# Reading a minibinder interface on a DUF4178 protein

A tryptophan on one of the target's strands, surrounded by other aromatic rings and flanked by charged side chains, marked this binding site. The target was a DUF4178 domain-containing protein from Sphingomonadaceae, and the binder was a 63-residue minibinder. All structures and outcomes here were computed by comparing predicted interfaces, and none was measured.

Target sequence: MIGQPVWGAEQGYGSFLSLQFGSPKLIVKEWQSASRGQQRRAYVQGDWTVWIYCCEWRFLMQGSQIAWSEDSRDDIARATGILNGQKLIAIQTSRTDGRSTLRFDLGGLLETWPVGDDSTEEQWFIYSSDEVFGFRADGHFSRQLPDTPREKERWAPLG

Starting binder: MSKKIIRLIMKKLREYVSESQSFNFNITSYDEKNKIVYVRVGKNYLKFRILSENSVKLEKWER

Folding the sequences together gives this model.
């Protein structure tokens, strides 16, 4: 996903932020629910999705902050609008303080850091068809197949 | 509903669901009067109760 333009950058619930990369695909999931009957959900997903979720973040352009995770939806929408279309050139993570940086080719910079003192708090994930990569506040990472059960998940130091 | 409560719900949810399942997280409704948040994660339906500004509880899980 390095060198790919981000598309569909948007704020989810609360401070969640999702970034899509690669070719868009329609995903349709169907199932029978014992309590709710037939269910169907459809959504568009790229080859890679970055999901920034239980961390703080800020977005800068040319070194000036445009928005951060605690801003209003309108302010954050302005930031995601500016981010959409920029190509990702680098992802950097810190083993010591749980910070991360995503650098973009048109001057965009997305920084993340932990909310509180819980060193095991998960910061973000990268989803693809082949794997799920996770990063947490203590600099540990997870790399799992997409259907890995919760009890089989493993976290390891980055280096 | 506050950004803090949403983070608390996700942290509690992660005690029970995988990282790949958490991506399919959706808040389907919020009963503000009763402090109940209804959540779907993939094919699972969950009911969370907001106990305080710093605490949530999983009350019900359906498959």
């Amino acid at each position: 996903m390095i060198g790919q333009p981000v598309w569909g950058a948007e704020q989810g619930y609360g401070s969640f932020l999702s970034l899509q990369f690669g070719s868009p695909k329609l995903i349709v999931k169907e199932w029978q629910s014992a309590s709710r009957g037939q269910q169907r959900r459809a959504y568009v997903q790229g080859d890679w999705t970055v999901w920034i979720y239980c961390c703080e973040w800020r977005f800068l352009m040319q070194g000036s902050q445009i928005a951060w995770s605690e801003d209003s939806r309108d302010d954050i929408a302005r930031a995601t609008g500016i981010l959409n279309g920029q190509k990702l050139i680098a992802i950097q993570t810190s083993r010591t303080d749980g910070r991360s940086t995503l650098r973009f080719d048109l001057g965009g910079l997305l920084e993340t850091w932990p909310v509180g003192d819980d060193s095991t708090e998960e910061q973000w994930f990268i989803y693809s068809s082949d794997e799920v990569f996770g990063f947490r506040a203590d600099g540990h990472f997870s790399r799992q197949l997409p259907d890995t059960p919760r009890e089989k998940e493993r976290w390891a130091p980055l280096g | 509903m506050s950004k803090k409560i949403i983070r608390l719900i996700m942290k509690k949810l992660r005690e029970y669901v995988s990282e790949s399942q958490s991506f399919n997280f959706n808040i389907t409704s919020y009963d503000e009067k009763n402090k109940i948040v209804y959540v779907r994660v993939g094919k699972n339906y969950l009911k969370f109760r907001i106990l305080s500004e710093n605490s949530v509880k999983l009350e019900k899980w359906e498959r």

The binder's first helix ran past the target's Phe16 and Trp51, its second helix lay against the target's Phe125 and Tyr127, and its strands reached the target's Tyr13, Trp31 and Arg41. Each design was built on the current lead, the best binder so far, and compared with it. Swapped residues always belong to the binder, and their contact partners to the target.

## The first helix and the strands

The first design put asparagine in place of Arg14 and leucine in place of Tyr16. Arg14 had formed salt bridges with the target's Glu122 and Glu153, while Tyr16 only grazed Arg150. The model suggested that the pair severely hindered recognition. No reliable pose emerged, so the lost bridges were only a plausible explanation.

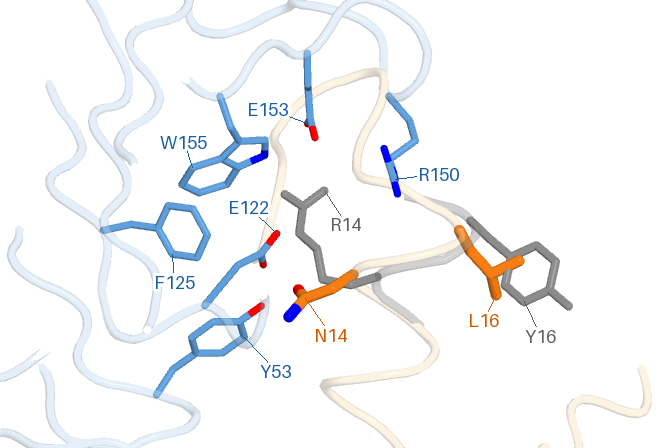
Asn14 and Leu16 overlaid on the earlier pose near target Glu122, Arg150 and Glu153, with old side chains gray, new ones orange and target residues blue. Dashes in these pictures mark polar contacts in a single prediction; a bond that most other predictions lack is treated as absent in the text.

Next came glycine in place of Tyr45, a third-strand residue that rested on the target's Arg36 and hydrogen-bonded to Gln39. The swap sharply reduced predicted affinity, and the binder could not be placed with confidence. Glycine removed the ring's packing surface and may also have loosened the strand.

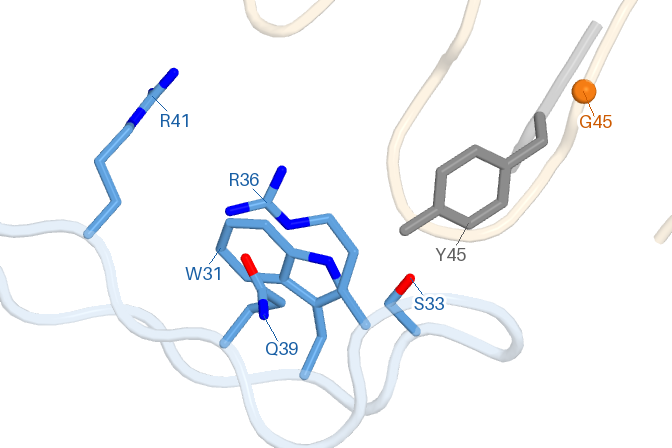
Glycine in place of Tyr45, near target Trp31, Arg36 and Gln39.

Glutamate in place of Asn26 changed a first-strand residue that merely brushed the target's Tyr13. Following this swap, the modelled complex was more stable, and the design became the current lead. Glu26 formed a salt bridge with the target's Arg41, probably a useful counter-charge where the binder's own Arg40 sat close by.

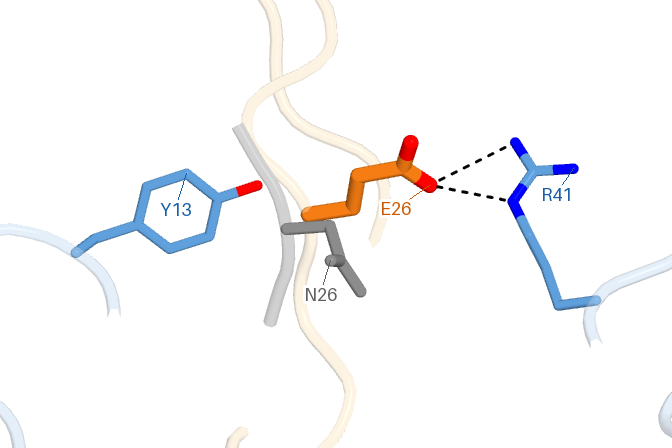
Glutamate in place of Asn26, with target Tyr13 and Arg41.

## Charged residues along the first helix

Tyrosine in place of Arg14 was then tried alone, altering the partner of the target's Glu122 and Glu153. Scored against the target, this variant showed a large predicted loss in affinity and had no dependable pose. A neutral ring presumably could not replace a positive charge between two carboxylates.

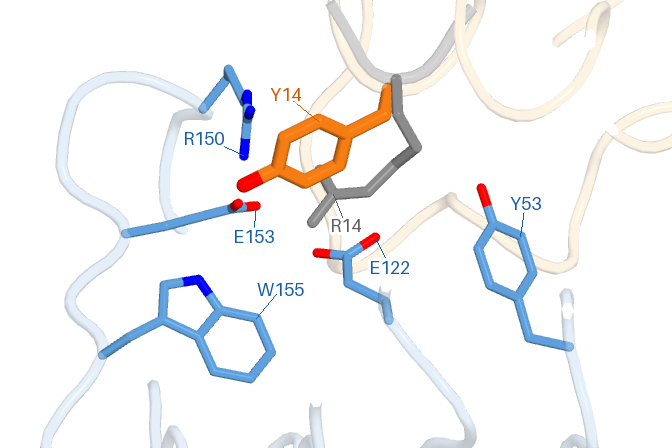
Tyrosine in place of Arg14, overlaid on the earlier pose near target Glu122 and Glu153.

Another design combined glutamate in place of Arg7 with threonine in place of Lys11. Arg7 had paired with the target's Glu70, hydrogen-bonded to Ser15 and touched Cys54 and Val115, while Lys11 had paired with Glu121. So here's the deal: it was predicted to bind far worse. No convincing pose remained. Losing two salt bridges and pointing an acid toward Glu70 could explain that, though neither swap was isolated.

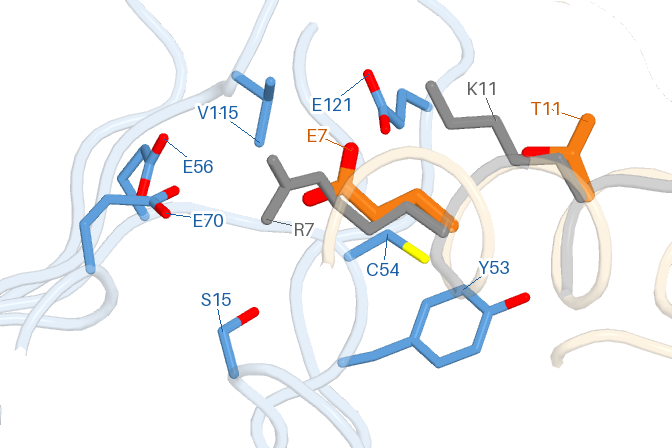
Glu7 and Thr11 overlaid on the earlier pose near target Ser15, Glu70 and Glu121.

Histidine in place of Lys11 came with leucine in place of Glu26. The old residues had formed salt bridges with the target's Glu121 and Arg41, respectively. The model suggested that these swaps greatly impaired recognition, and it settled on no trustworthy arrangement. Leucine is uncharged and histidine mostly so, making the loss of both bridges a likely cause.

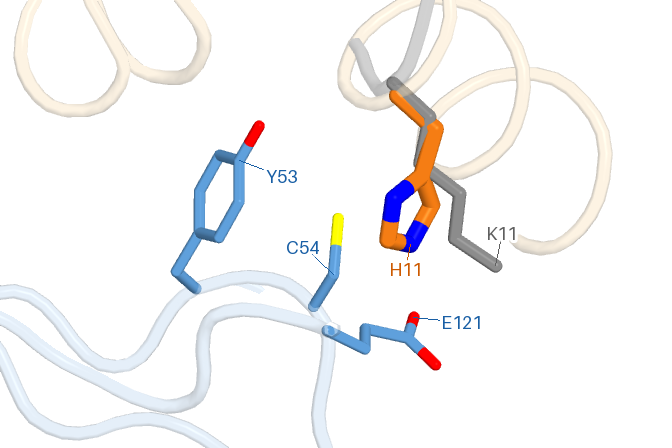
Histidine in place of Lys11, overlaid on the earlier pose near target Cys54 and Glu121.

## The two helices and the aromatic patch

The next design carried alanine in place of Glu19 and glutamine in place of Asn44. Glu19 had lain against the target's Phe125 and Val132, close to the acidic Glu122 and Glu153. Asn44 had no lasting target contact. The double swap greatly enhanced predicted affinity, and both changes entered the current lead.

Ala19 still touched the target's Phe125 and kept its backbone hydrogen bonds to Tyr127 and Glu153, while Gln44 stayed off the interface. Relief of repulsion between acids was the likeliest reason, although the swaps were never separated.

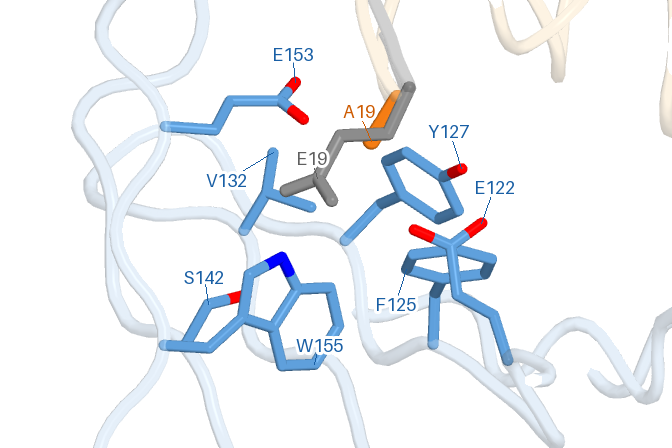
Alanine in place of Glu19, with target Glu122, Phe125, Tyr127 and Glu153.

Aspartate in place of Phe23 replaced a second-helix ring nestled against the target's Thr49, Trp51 and Tyr127. Afterward, the predicted complex was less stable. Asp23 reached both aromatics but lost Thr49, and tucking a carboxylate against those rings probably cost it favorable contact with water.

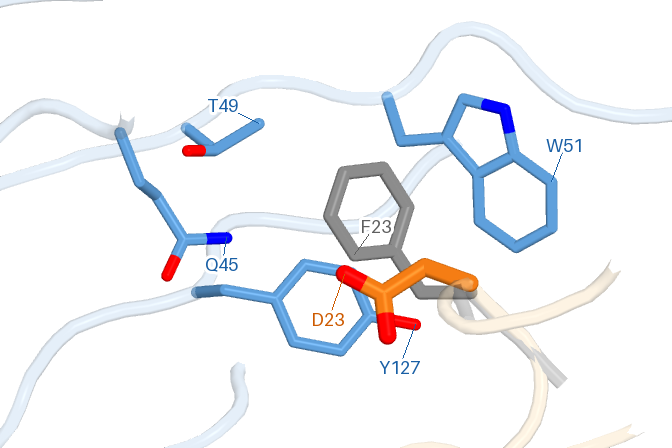
Aspartate in place of Phe23, with target Thr49, Trp51 and Tyr127.

Glycine in place of Arg14 returned to the residue that bridged the target's Glu122 and Glu153 and made a backbone hydrogen bond to Arg150. The computed result was a large loss in affinity. Gly14 scarcely reached Arg150, and the binder's Ala19 lost its backbone bond to Glu153, suggesting that arginine also helped seat the second helix.

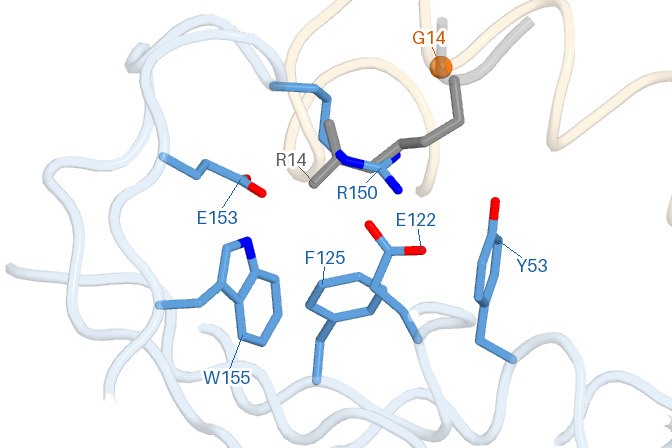
Glycine in place of Arg14, with target Glu122, Arg150 and Glu153.

Tyrosine in place of Lys11 changed the salt-bridge partner of the target's Glu121. The deal with this variant was weaker predicted binding. Tyr11 leaned on Cys54 and Glu121, while the binder's Arg7 lost its hydrogen bond to Ser15. The added packing apparently did not repay the missing charge pair.

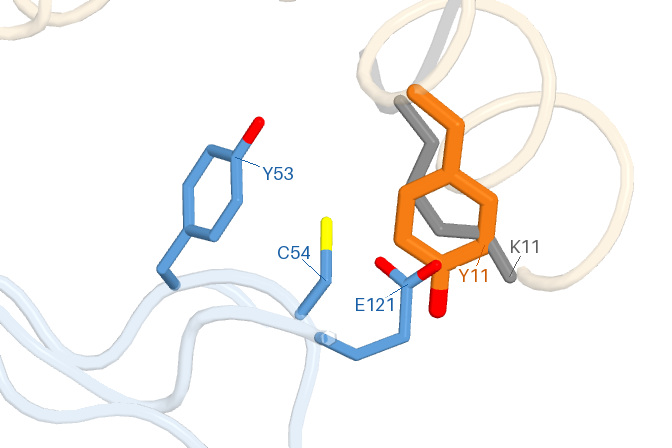
Tyrosine in place of Lys11, with target Tyr53, Cys54 and Glu121.

The second helix then received tyrosine in place of Ser20 and leucine in place of Ser22. Ser20 had hydrogen-bonded to the backbone of the target's Pro146, and Ser22 had skimmed Trp51 and Tyr127. The model suggested essentially unchanged recognition, so the current lead stayed. Tyr20 lay against Val132 and Pro146, and Leu22 against Trp51 and Tyr53. That packing may have been offset by the loss of two hydrogen bonds, Ser20's and the one from the binder's Met10 backbone to Tyr53.

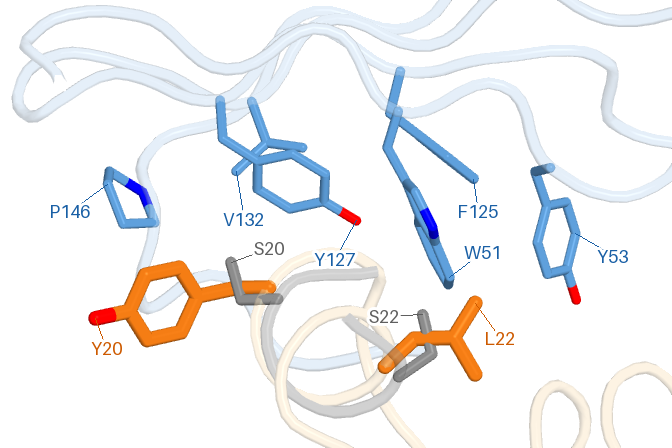
Tyr20 and Leu22 in place of serines, with target Trp51, Tyr53, Val132 and Pro146.

Phenylalanine in place of Met10 was paired with threonine in place of Phe25. From the first helix, Met10 had touched the target's Phe16, Trp51 and Tyr53. From a loop, Phe25 had touched Tyr13, Phe16 and Trp51. Following these swaps, the modelled complex was more stable, and this became the current lead.

Phe10 kept methionine's contacts and added Tyr13, which Thr25 only brushed. The binder's Ile6 also gained contact with Gly14, and its Lys11 with Cys54. One ring now seemed to cover a patch that two side chains had shared.

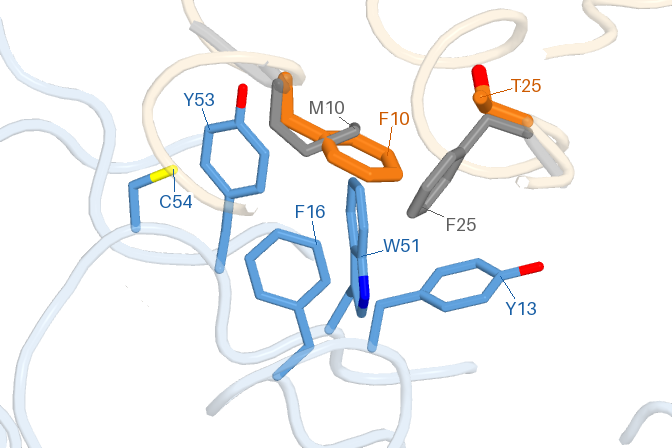
Phe10 and Thr25 in place of Met10 and Phe25, with target Tyr13, Phe16, Trp51 and Tyr53.

## The flanks of the aromatic patch

Tyrosine in place of Arg14 reappeared alongside lysine in place of Ala19. Arg14 had bridged the target's Glu122 and Glu153, and Ala19 had sat against Phe125. Together, the swaps sharply reduced predicted affinity. Tyr14 hydrogen-bonded to Arg150 and Glu153, while Lys19 formed a salt bridge with Glu153 but approached the positive Arg150. The bridge to Glu122 was gone, so the relocated charge was probably an incomplete replacement.

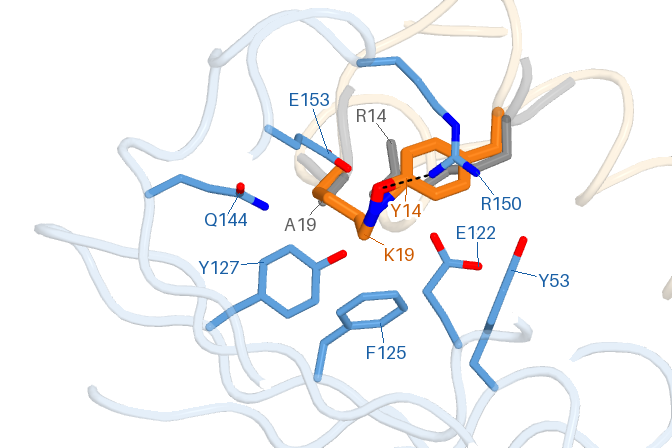
Tyr14 and Lys19 in place of Arg14 and Ala19, with target Glu122, Arg150 and Glu153.

Valine in place of Ile6 came with phenylalanine in place of Tyr45. Ile6 had contacted the target's Tyr13, Gly14 and Phe16, and Tyr45 by now hydrogen-bonded to Trp31 while resting on Arg36. With both swaps, the predicted complex was about equally stable, and neither was kept. Val6 held the same contacts, and Phe45 settled against Trp31. Given the earlier glycine result, the ring at position 45 seemed to matter more than its hydroxyl.

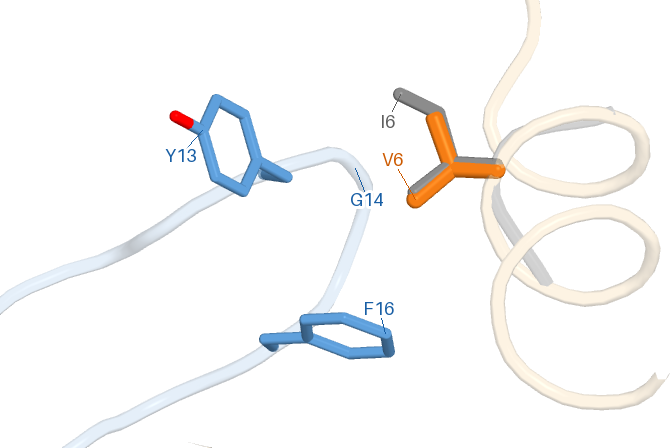
Valine in place of Ile6, with target Tyr13, Gly14 and Phe16.

Another design used phenylalanine in place of Arg14 and arginine in place of Ser18. Arg14 had paired with its two target glutamates, and Ser18, in a loop, had touched Pro149. Against the target, this variant showed a large computed loss in affinity. Arg18 took over both salt bridges, and Phe14 lay on Trp51 and Tyr53. However, the binder's Phe10 and Ala19 lost their backbone bonds to Tyr53 and Glu153, respectively, suggesting that where the charge was anchored mattered too.

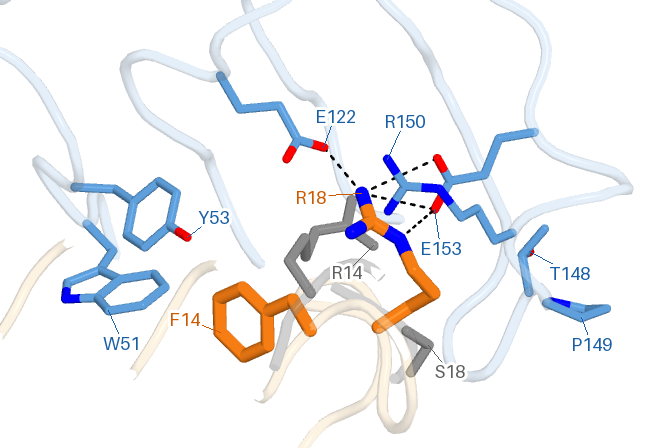
Phe14 and Arg18 in place of Arg14 and Ser18, with target Trp51, Tyr53, Glu122 and Glu153.

Glycine in place of Ala19 was combined with lysine in place of Arg40. Ala19 had touched the target's Phe125, while Arg40 had lain on Trp31 near Arg41. Here's how that went: the variant was expected to bind worse. Lys40 kept the Trp31 contact, but Gly19 lost Phe125 and the backbone bond to Glu153. The missing methyl group and a floppier helix were plausible causes, though lysine could have contributed.

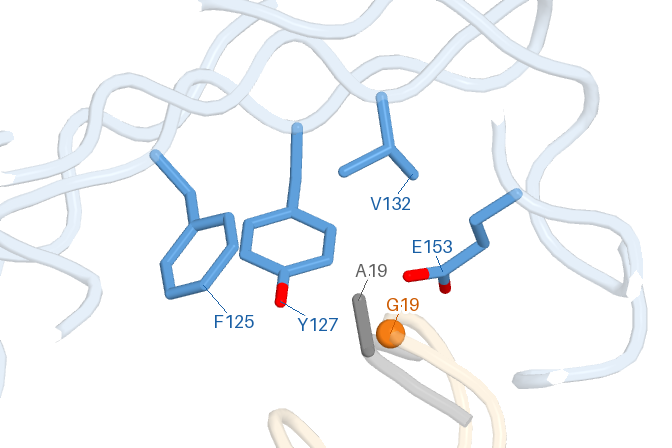
Glycine in place of Ala19, with target Phe125, Tyr127 and Glu153.

## Around the target's Tyr13

Phenylalanine in place of Thr25 restored the original loop residue where threonine had only grazed the target's Tyr13. The model suggested that this hindered recognition. Phe25 pressed against Tyr13, but the binder's Phe10 lost that contact, and its Ile6 and Lys11 lost Gly14 and Cys54, respectively. The two rings probably competed for space, so threonine appeared to earn its place when position 10 was phenylalanine.

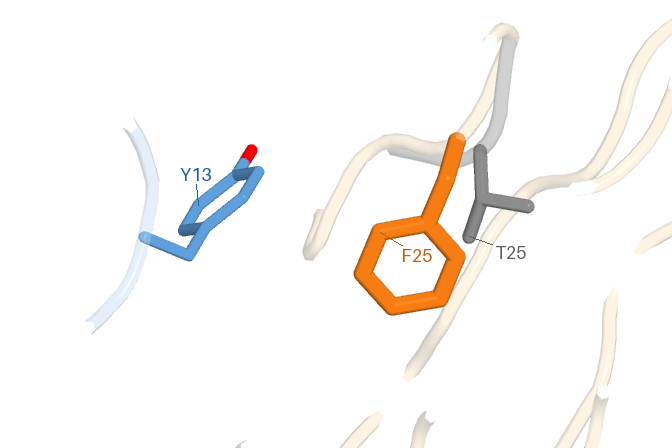
Phenylalanine in place of Thr25, beside target Tyr13.

Histidine in place of Phe10 came with methionine in place of Arg40. Phe10 had contacted the target's Tyr13, Phe16, Trp51 and Tyr53, and Arg40 had rested on Trp31. The double swap reduced predicted affinity. Met40 still touched Trp31, while His10 kept three aromatic partners but lost Tyr13. A smaller, more polar ring may have suited this patch less well, but its effect was not isolated.

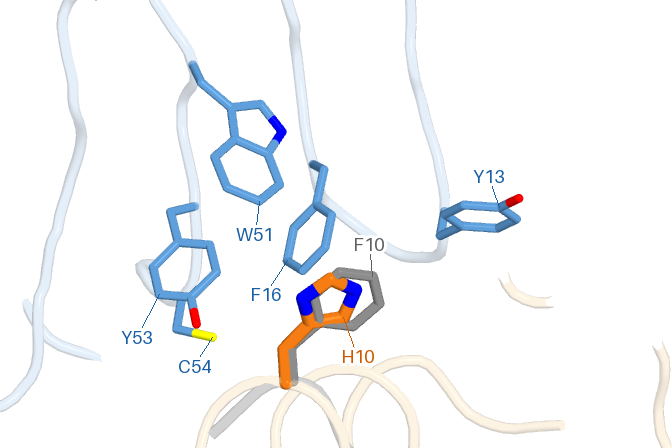
Histidine in place of Phe10, with target Tyr13, Phe16, Trp51 and Tyr53.

## The whole interface

The best design overall carried Phe10, Ala19, Thr25, Glu26 and Gln44. It was predicted to bind far better than the starting binder, with a confidently modelled interface.

Final binder: MSKKIIRLIFKKLREYVSASQSFNTEITSYDEKNKIVYVRVGKQYLKFRILSENSVKLEKWER

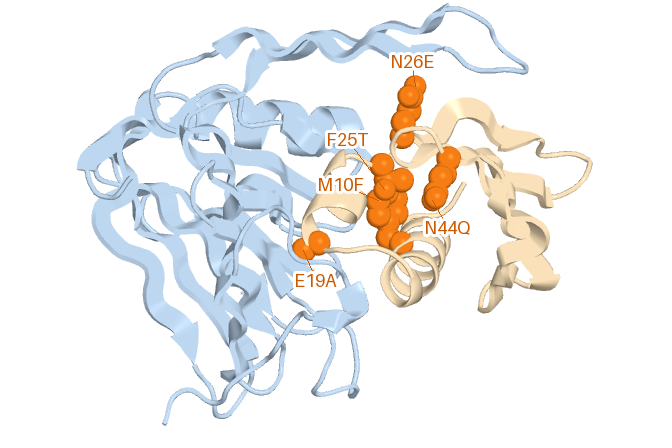
The final complex, with the target pale blue, the binder pale orange and side chains that differ from the start as orange spheres.

The predictions favored a first helix with positive side chains facing the target's acids: Arg7 toward Glu70, Lys11 toward Glu121 and, most clearly, Arg14 toward Glu122 and Glu153. Every design lacking Arg14 fared far worse, even when a nearby residue supplied the charge. The case for Arg7 rested on its contacts and one paired swap.

Over the target's aromatic patch, the predictions favored phenylalanine at binder positions 10 and 23, with the smaller threonine at 25 and a compact alanine at 19, although positions 10 and 19 were only changed in pairs. On the binder's strands, they favored glutamate at 26, opposite the target's Arg41, and an aromatic ring at 45. Extra bulk at 20 and 22 brought no net gain.

By the same predictions, the things to avoid were aspartate at binder position 23, a second phenylalanine at 25 beside Phe10, glycine at 45, probably a charge or glycine at 19, and trading the first helix's salt bridges for more packing.